Biochemist: The target is a NUDIX hydrolase from Hyphomicrobiales, possibly just one domain of it: MSRKDKKKRPADTQHQVGALPVRERDGRLEVCLITTRETSRWSIPKGWPMKGRNDWEAARIEAEQEAGLVGTVGKKPCGSFIYWKRRAEHFDLVEVCVYPLRVNATLPTWKEIGQRQVRWVLPADAALVVEEPGLSSLLQSMKP

The starting binder is a nanobody, numbered sequentially rather than by an antibody scheme: EVQLVESGGGLVQAGGSLRLSCVASGIIIGRNFMAWYRQPPGNERDWVATIFLDIIEYADSVKGRFTVSRDNAKNTLYLQMNSLEPEDTATYYCWDANSRIWGQGTLVTVSS

Modelled complex:
Amino acid sequence: MSRKDKKKRPADTQHQVGALPVRERDGRLEVCLITTRETSRWSIPKGWPMKGRNDWEAARIEAEQEAGLVGTVGKKPCGSFIYWKRRAEHFDLVEVCVYPLRVNATLPTWKEIGQRQVRWVLPADAALVVEEPGLSSLLQSMKP
Amino acid sequence: EVQLVESGGGLVQAGGSLRLSCVASGIIIGRNFMAWYRQPPGNERDWVATIFLDIIEYADSVKGRFTVSRDNAKNTLYLQMNSLEPEDTATYYCWDANSRIWGQGTLVTVSS
Repeated sequence: MSRKDKKKRPADTQHQVGALPVRERDGRLEVCLITTRETSRWSIPKGWPMKGRNDWEAARIEAEQEAGLVGTVGKKPCGSFIYWKRRAEHFDLVEVCVYPLRVNATLPTWKEIGQRQVRWVLPADAALVVEEPGLSSLLQSMKP
Repeated sequence: EVQLVESGGGLVQAGGSLRLSCVASGIIIGRNFMAWYRQPPGNERDWVATIFLDIIEYADSVKGRFTVSRDNAKNTLYLQMNSLEPEDTATYYCWDANSRIWGQGTLVTVSS
């Protein structure tokens, strides 16, 4: 038994949920990336858990609110990644649990329209532009 | 060489059942975005079903009658077809979006 068992994670480790949006277009598998509002870095839709909702439903809602994506979300995580979130005097470690989202439509308007770039890219290209190593590895797993 | 090979087609009476197999070689399909399509005689190829991780979706015309499953130990995608109708007569193809490879197809004929 490790002394750093699950309640002993690093101080300020926090939990988020994310959606890995995929679609098929012109015979190609594509993933959707968005820019973060504060630093304009490429990532997937993600956010904090929502009270009274399952994590996979929260991930679906974040994809809709941040990128206007509509689809079917899987209830089983397909991966996770960590990143450092800057705070006033320190950094928090955040682990994002990722749920697959099969996208079949985009809304004509959504909560954060115009606040983020939204782009559909090949998984290999997505893996090159995201900064988090765990997210890059997840995206690489979708290559042939 | 990467291949998808379908099998299990044949002649069946209306109301009957068939199970199609799609065996992959040269790639591992366990997490892939894959689909079944069918091409009725003299018609265009139609979408039947899609599987991506735990997300499975069906065309309305087959919902409730067809079931997709995947056996990772055998690297095989299945299509279980129940309550077959003459309108289900077609060549059935499996497709892997990750590698962009099609199978050769297997013919299903449903007689009345």

Where does it sit?

Structural biologist: CDR1 and CDR2 cover a strand surface that includes the target's Val22, Leu29, Pro100 and Arg102, and CDR2 also follows its Gly74 to Lys76 loop. CDR3 reaches the target's Glu24, Gly27, Arg28 and Met142. All structures and outcomes here are computed, with no experiment behind them.

Biochemist: The first round is I55L. What does the binder's Ile55 touch?

Structural biologist: It lies in CDR2 against the target's Thr72, Val73, Gly74, Pro100, Leu101 and Arg102. The mutation is predicted to be severely damaging, and no reliable pose emerges. Leucine is just as large but branches farther from the backbone, so shape probably matters here.

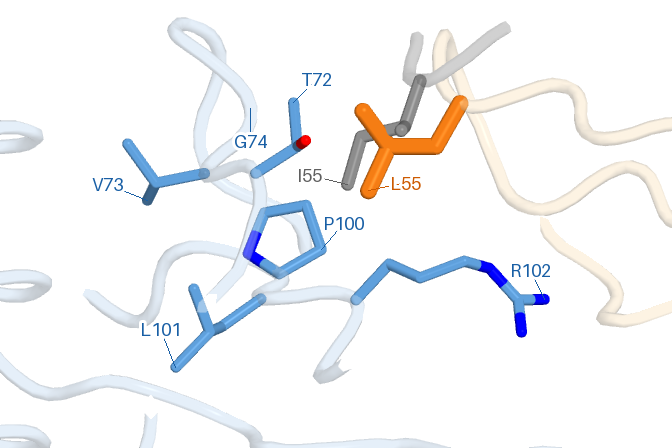
I55L beside target Thr72, Gly74, Pro100 and Arg102, with the old side chain gray, the new one orange and target residues blue. Each close-up shows one of several predicted models, with close polar atoms joined by dashes; the discussion ignores those that don't recur across predictions.

Biochemist: What about A97Y, in CDR3?

Structural biologist: Ala97 only grazes the target's Leu29. Tyrosine is predicted to be tolerated, leaving the starting design as the running best. The ring meets target Glu24 and Gly27, but the binder's Trp95 loses Glu24 and its Arg100 loses a hydrogen bond to Gly27. Gains and losses seem to cancel.

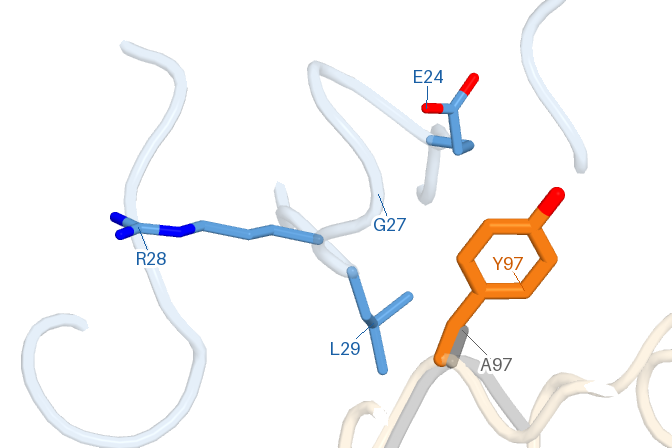
A97Y with target Glu24, Gly27, Arg28 and Leu29.

Biochemist: And R100N, in the same loop?

Structural biologist: The binder's Arg100 hydrogen-bonds to the backbone of target Gly27 and rests against Arg28, another positive charge. This mutation is predicted to be advantageous and becomes the running best. Asparagine keeps the hydrogen bond, and removing the repulsion is the likely benefit.

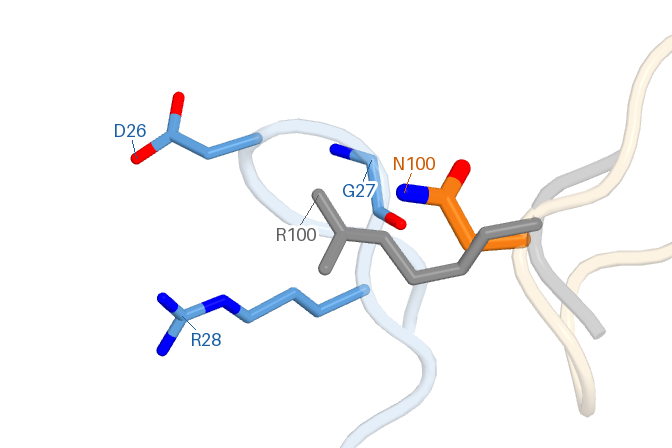
R100N with target Asp26, Gly27 and Arg28.

Biochemist: With Asn100 in place, what does W95K do?

Structural biologist: Trp95, in CDR3, leans on the target's Glu24 and Gly27. Lysine is predicted to be advantageous, so it joins the running best. It stays against Gly27, hydrogen-bonds to its backbone and forms a salt bridge with Glu24. An amine plausibly suits these oxygens better than a large ring does.

Elsewhere, the binder's Ala97 gains contact with Glu24 and a backbone-to-backbone hydrogen bond with Leu29, and its Glu57 bonds to target Asn104. Its Arg31 lets go of the Cys78 backbone.

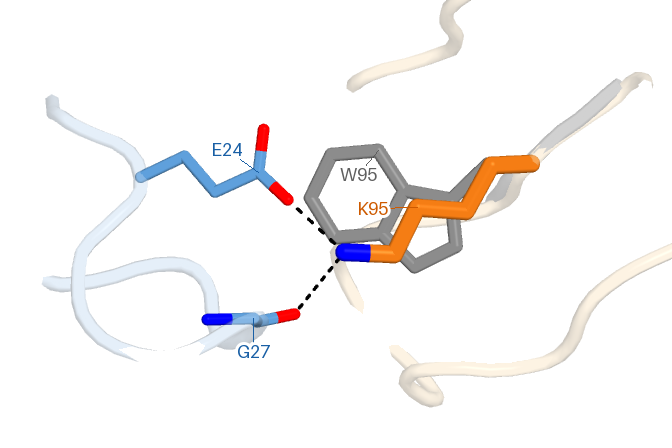
W95K with target Glu24 and Gly27.

Biochemist: How does N100R fare alongside Lys95?

Structural biologist: In the running best, Asn100 now nestles against target Gly27 and Arg28. Restoring arginine is predicted to be very damaging, with no dependable pose. Repulsion from Arg28 would return, and the binder's Lys95 may add to the crowding of positive charge.

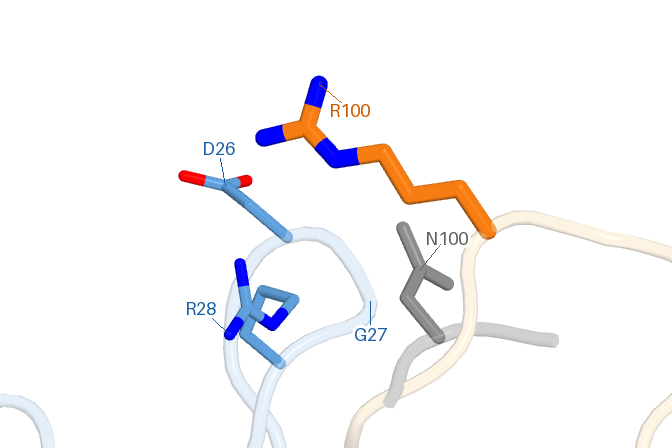
N100R near target Asp26, Gly27 and Arg28, with the two designs superposed.

Biochemist: What happens with R31W, in CDR1?

Structural biologist: Arg31 currently donates a hydrogen bond to the backbone of target Ser141. Tryptophan there is predicted to be highly damaging. It trades that bond for contact with Cys78. The rigid ring may be awkward to accommodate, though the contacts don't account for so large a setback.

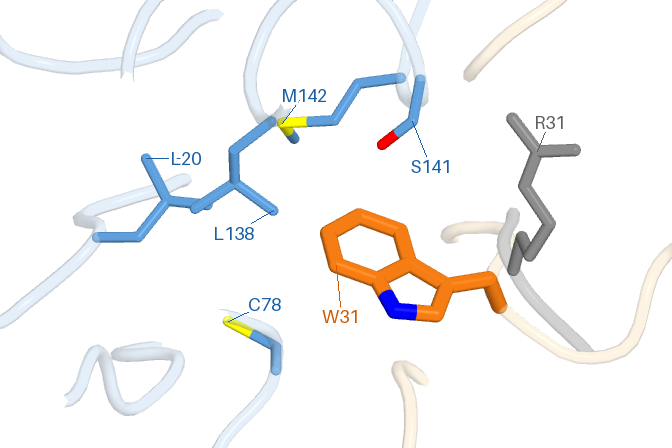
R31W with target Leu20, Cys78, Leu138, Ser141 and Met142.

Biochemist: Next is N100L.

Structural biologist: That replaces the amide lying against target Gly27 and Arg28, and it is predicted to be strongly damaging. Leucine touches the same residues, while the binder's Glu57 loses its bond to Asn104. Since leucine is close to asparagine in size, I suspect this polar loop is a poor setting for a hydrocarbon.

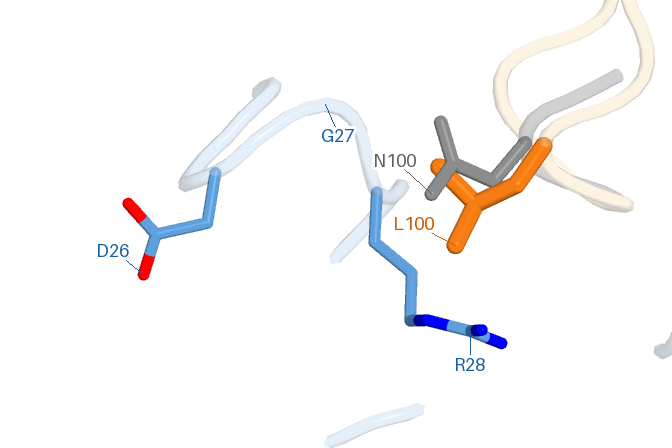
N100L with target Asp26, Gly27 and Arg28.

Biochemist: And N100H?

Structural biologist: Again Asn100 gives up its place by Gly27 and Arg28. The change is predicted to be damaging, though less so than leucine. Histidine keeps those contacts and hydrogen-bonds to the Gly27 backbone, but the bond from Glu57 to Asn104 goes. Polarity may partly offset a ring that fits less well.

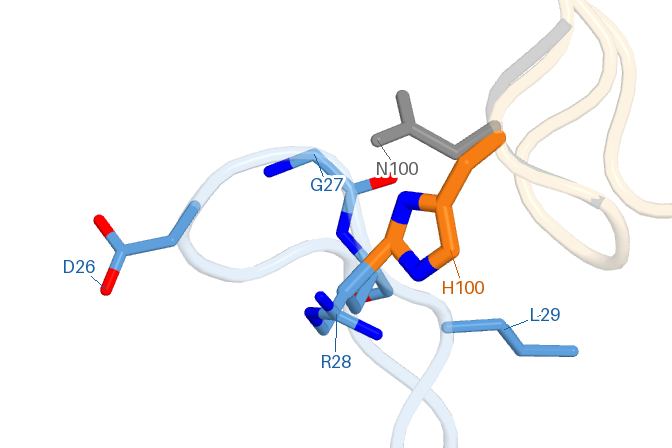
N100H with target Asp26, Gly27, Arg28 and Leu29.

Biochemist: What does N100V give?

Structural biologist: Valine, in place of the asparagine beside Gly27 and Arg28, is predicted to be severely damaging. The binder cannot be placed with confidence. Smallness alone seems insufficient when the side chain is nonpolar and branches close to the backbone.

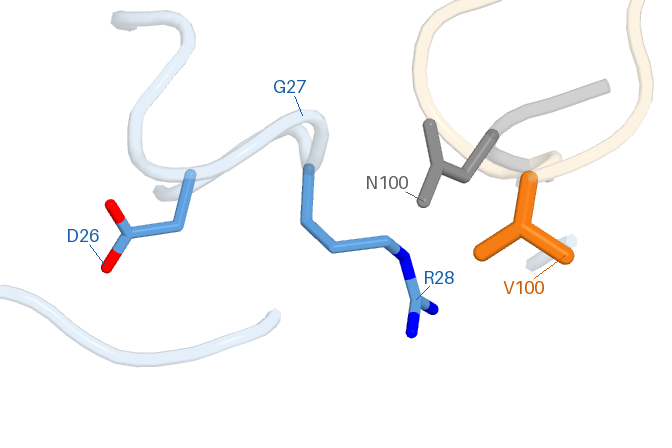
N100V near target Asp26, Gly27 and Arg28, with the two designs superposed.

Biochemist: Over in CDR2, what about L53P?

Structural biologist: Leu53 contacts the target's Cys78 and Pro100. Proline is predicted to be very damaging and yields no trustworthy pose. It restricts the backbone and removes an amide hydrogen, which could distort the loop carrying the binder's Asp54 and Ile55.

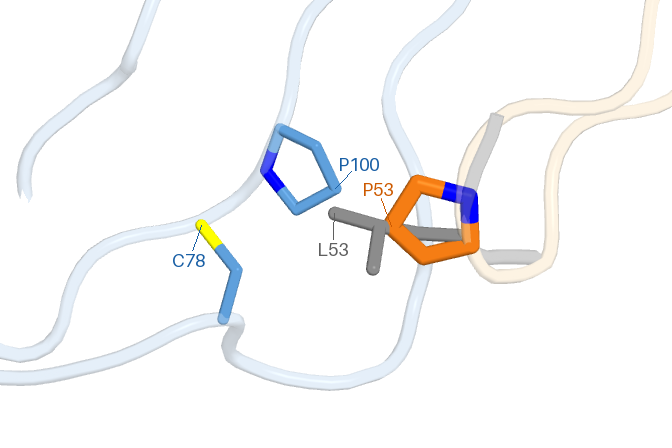
L53P with target Cys78 and Pro100.

Biochemist: How does F33H fare, in CDR1?

Structural biologist: Phe33 sits among the target's Val22, Glu24, Leu29 and Arg102. The swap is predicted to be tolerated, without displacing the running best. Histidine retains only the Leu29 packing but adds a hydrogen bond to Arg102, which may compensate. The bond from Glu57 to Asn104 disappears here too, so its loss alone is unlikely to explain the earlier setbacks.

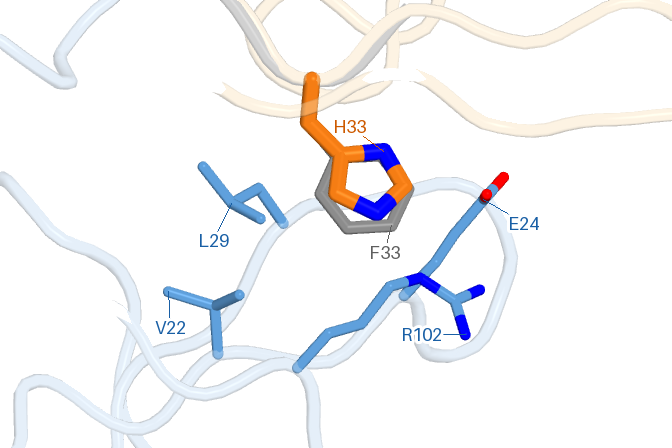
F33H with target Val22, Glu24, Leu29 and Arg102.

Biochemist: Then comes N100F.

Structural biologist: Asn100 is still against target Gly27 and Arg28, and replacing it with phenylalanine is predicted to be heavily damaging. The ring touches both, and the binder's Ala97 even gains packing with Leu29. Those contacts don't explain the result, but it fits the poor showing of other hydrophobic residues here.

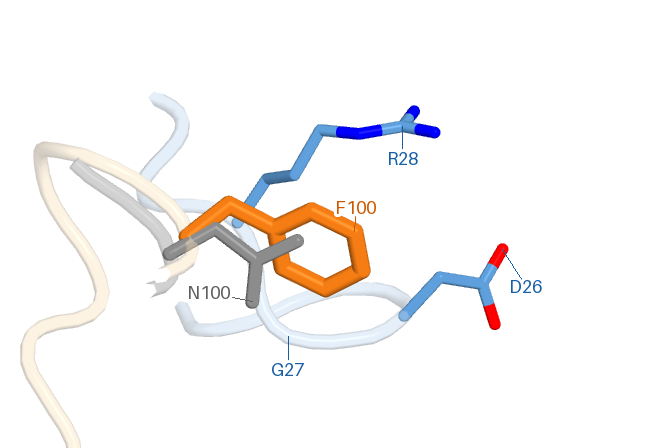
N100F with target Asp26, Gly27 and Arg28.

Biochemist: What does L53S do?

Structural biologist: It shortens the side chain that meets target Cys78 and Pro100. Serine is predicted to be tolerated, and the running best keeps leucine. Contact with Pro100 survives, while the Cys78 contact and the bond from Glu57 to Asn104 are lost. Leucine's bulk appears dispensable, which supports a backbone explanation for proline.

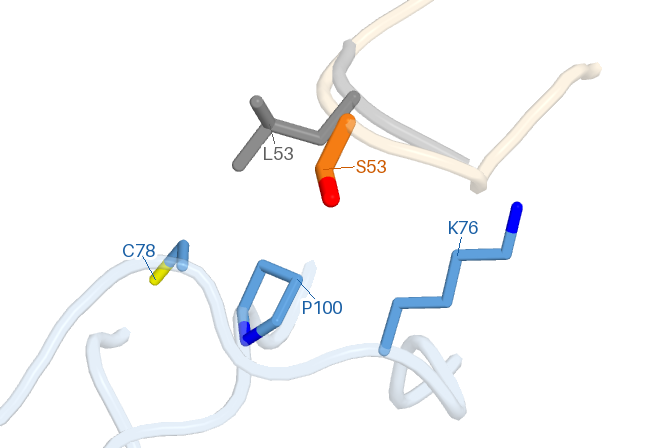
L53S with target Lys76, Cys78 and Pro100.

Biochemist: And next door, D54T?

Structural biologist: The binder's Asp54 lies along target Gly74 and Lys76 and hydrogen-bonds to the backbone of Lys75 and Lys76. Threonine is predicted to be severely damaging, and no convincing pose remains. A short, branched, neutral side chain probably cannot reproduce the carboxylate's fit to this lysine-bearing loop.

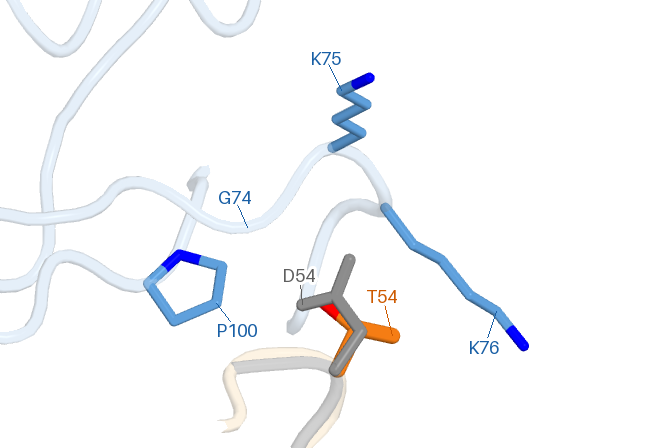
D54T with target Gly74, Lys75, Lys76 and Pro100.

Biochemist: What about R31S?

Structural biologist: That removes the arginine bonded to the target's Ser141 backbone. The mutation is predicted to be tolerated, although it isn't carried forward. Serine makes no lasting contact with the target, so the bond seems optional, and tryptophan's trouble more likely comes from its own bulk or hydrophobicity.

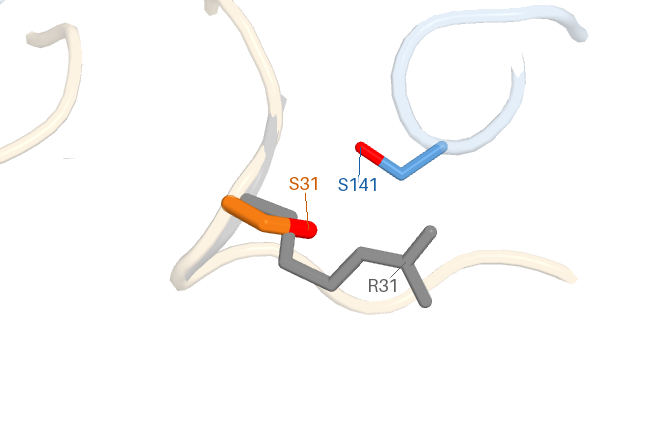
R31S with target Ser141.

Biochemist: How does F33Y turn out?

Structural biologist: Phe33 is the ring among target Val22, Glu24, Leu29 and Arg102. Adding a hydroxyl is predicted to be advantageous, and this becomes the running best. Tyrosine keeps all that packing and hydrogen-bonds to Arg102, apparently combining what phenylalanine and histidine each offer. The binder's Thr50 also picks up contact with Arg102, and its Ala97 with Leu29.

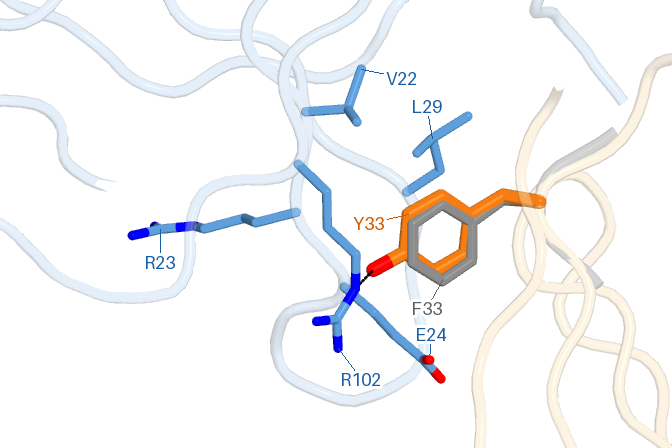
F33Y with target Val22, Arg23, Glu24, Leu29 and Arg102.

Biochemist: And I55H, on that background?

Structural biologist: Ile55 fills the patch formed by the target's Thr72 to Gly74 and Pro100 to Arg102. Histidine is predicted to be highly damaging. The binder adopts a different pose, with His55 hydrogen-bonding to target Asp125. A flat polar ring presumably can't supply the close fit that even leucine seems to miss.

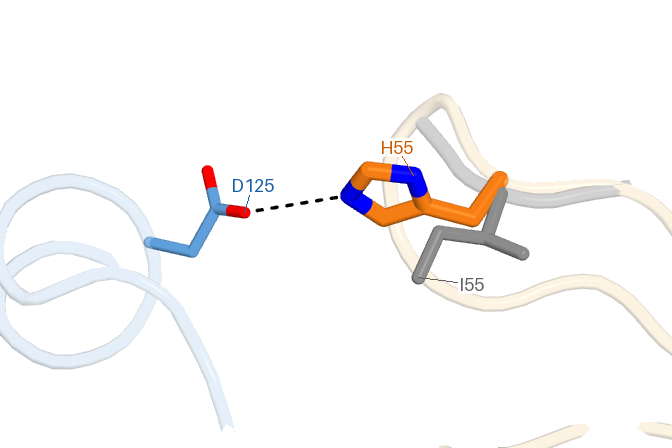
I55H near target Asp125, with the two binders superposed.

Biochemist: Which design comes out best overall?

Structural biologist: The one carrying F33Y+W95K+R100N. It is predicted to be far better than the start, and its interface is modelled with confidence: EVQLVESGGGLVQAGGSLRLSCVASGIIIGRNYMAWYRQPPGNERDWVATIFLDIIEYADSVKGRFTVSRDNAKNTLYLQMNSLEPEDTATYYCKDANSNIWGQGTLVTVSS

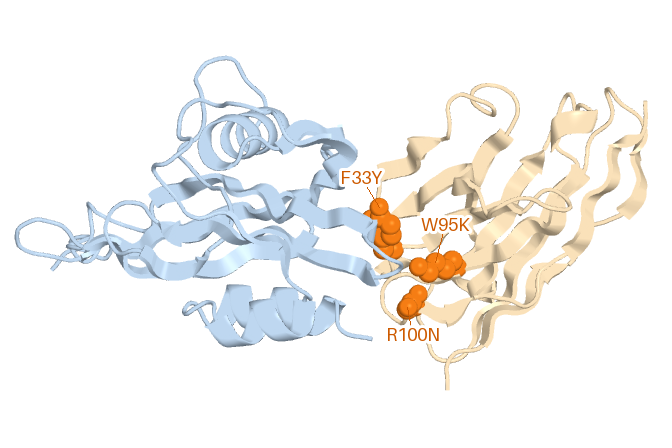
The final complex, with the target pale blue, the binder pale orange and side chains that differ from the start as orange spheres.

Biochemist: So what does this target want from a binder?

Structural biologist: In CDR2, the predictions favor isoleucine at 55 for the patch around the target's Pro100, and aspartate at 54 for the backbone of Lys75 and Lys76. In CDR1 they favor tyrosine at 33, which both packs and hydrogen-bonds to target Arg102. The binder's Trp47, Thr50 and Glu57 also meet that arginine, though their roles are untested.

In CDR3 they favor lysine at 95, paired with target Glu24, and a small, neutral, polar side chain at 100, with asparagine the best of those tried beside Arg28. There is more latitude at binder positions 31 and 53, which accept serine, and at 97, which accepts tyrosine in the starting design.

The predictions argue against arginine, rings or hydrophobic residues at 100, tryptophan at 31, proline at 53, threonine at 54, and leucine or histidine at 55.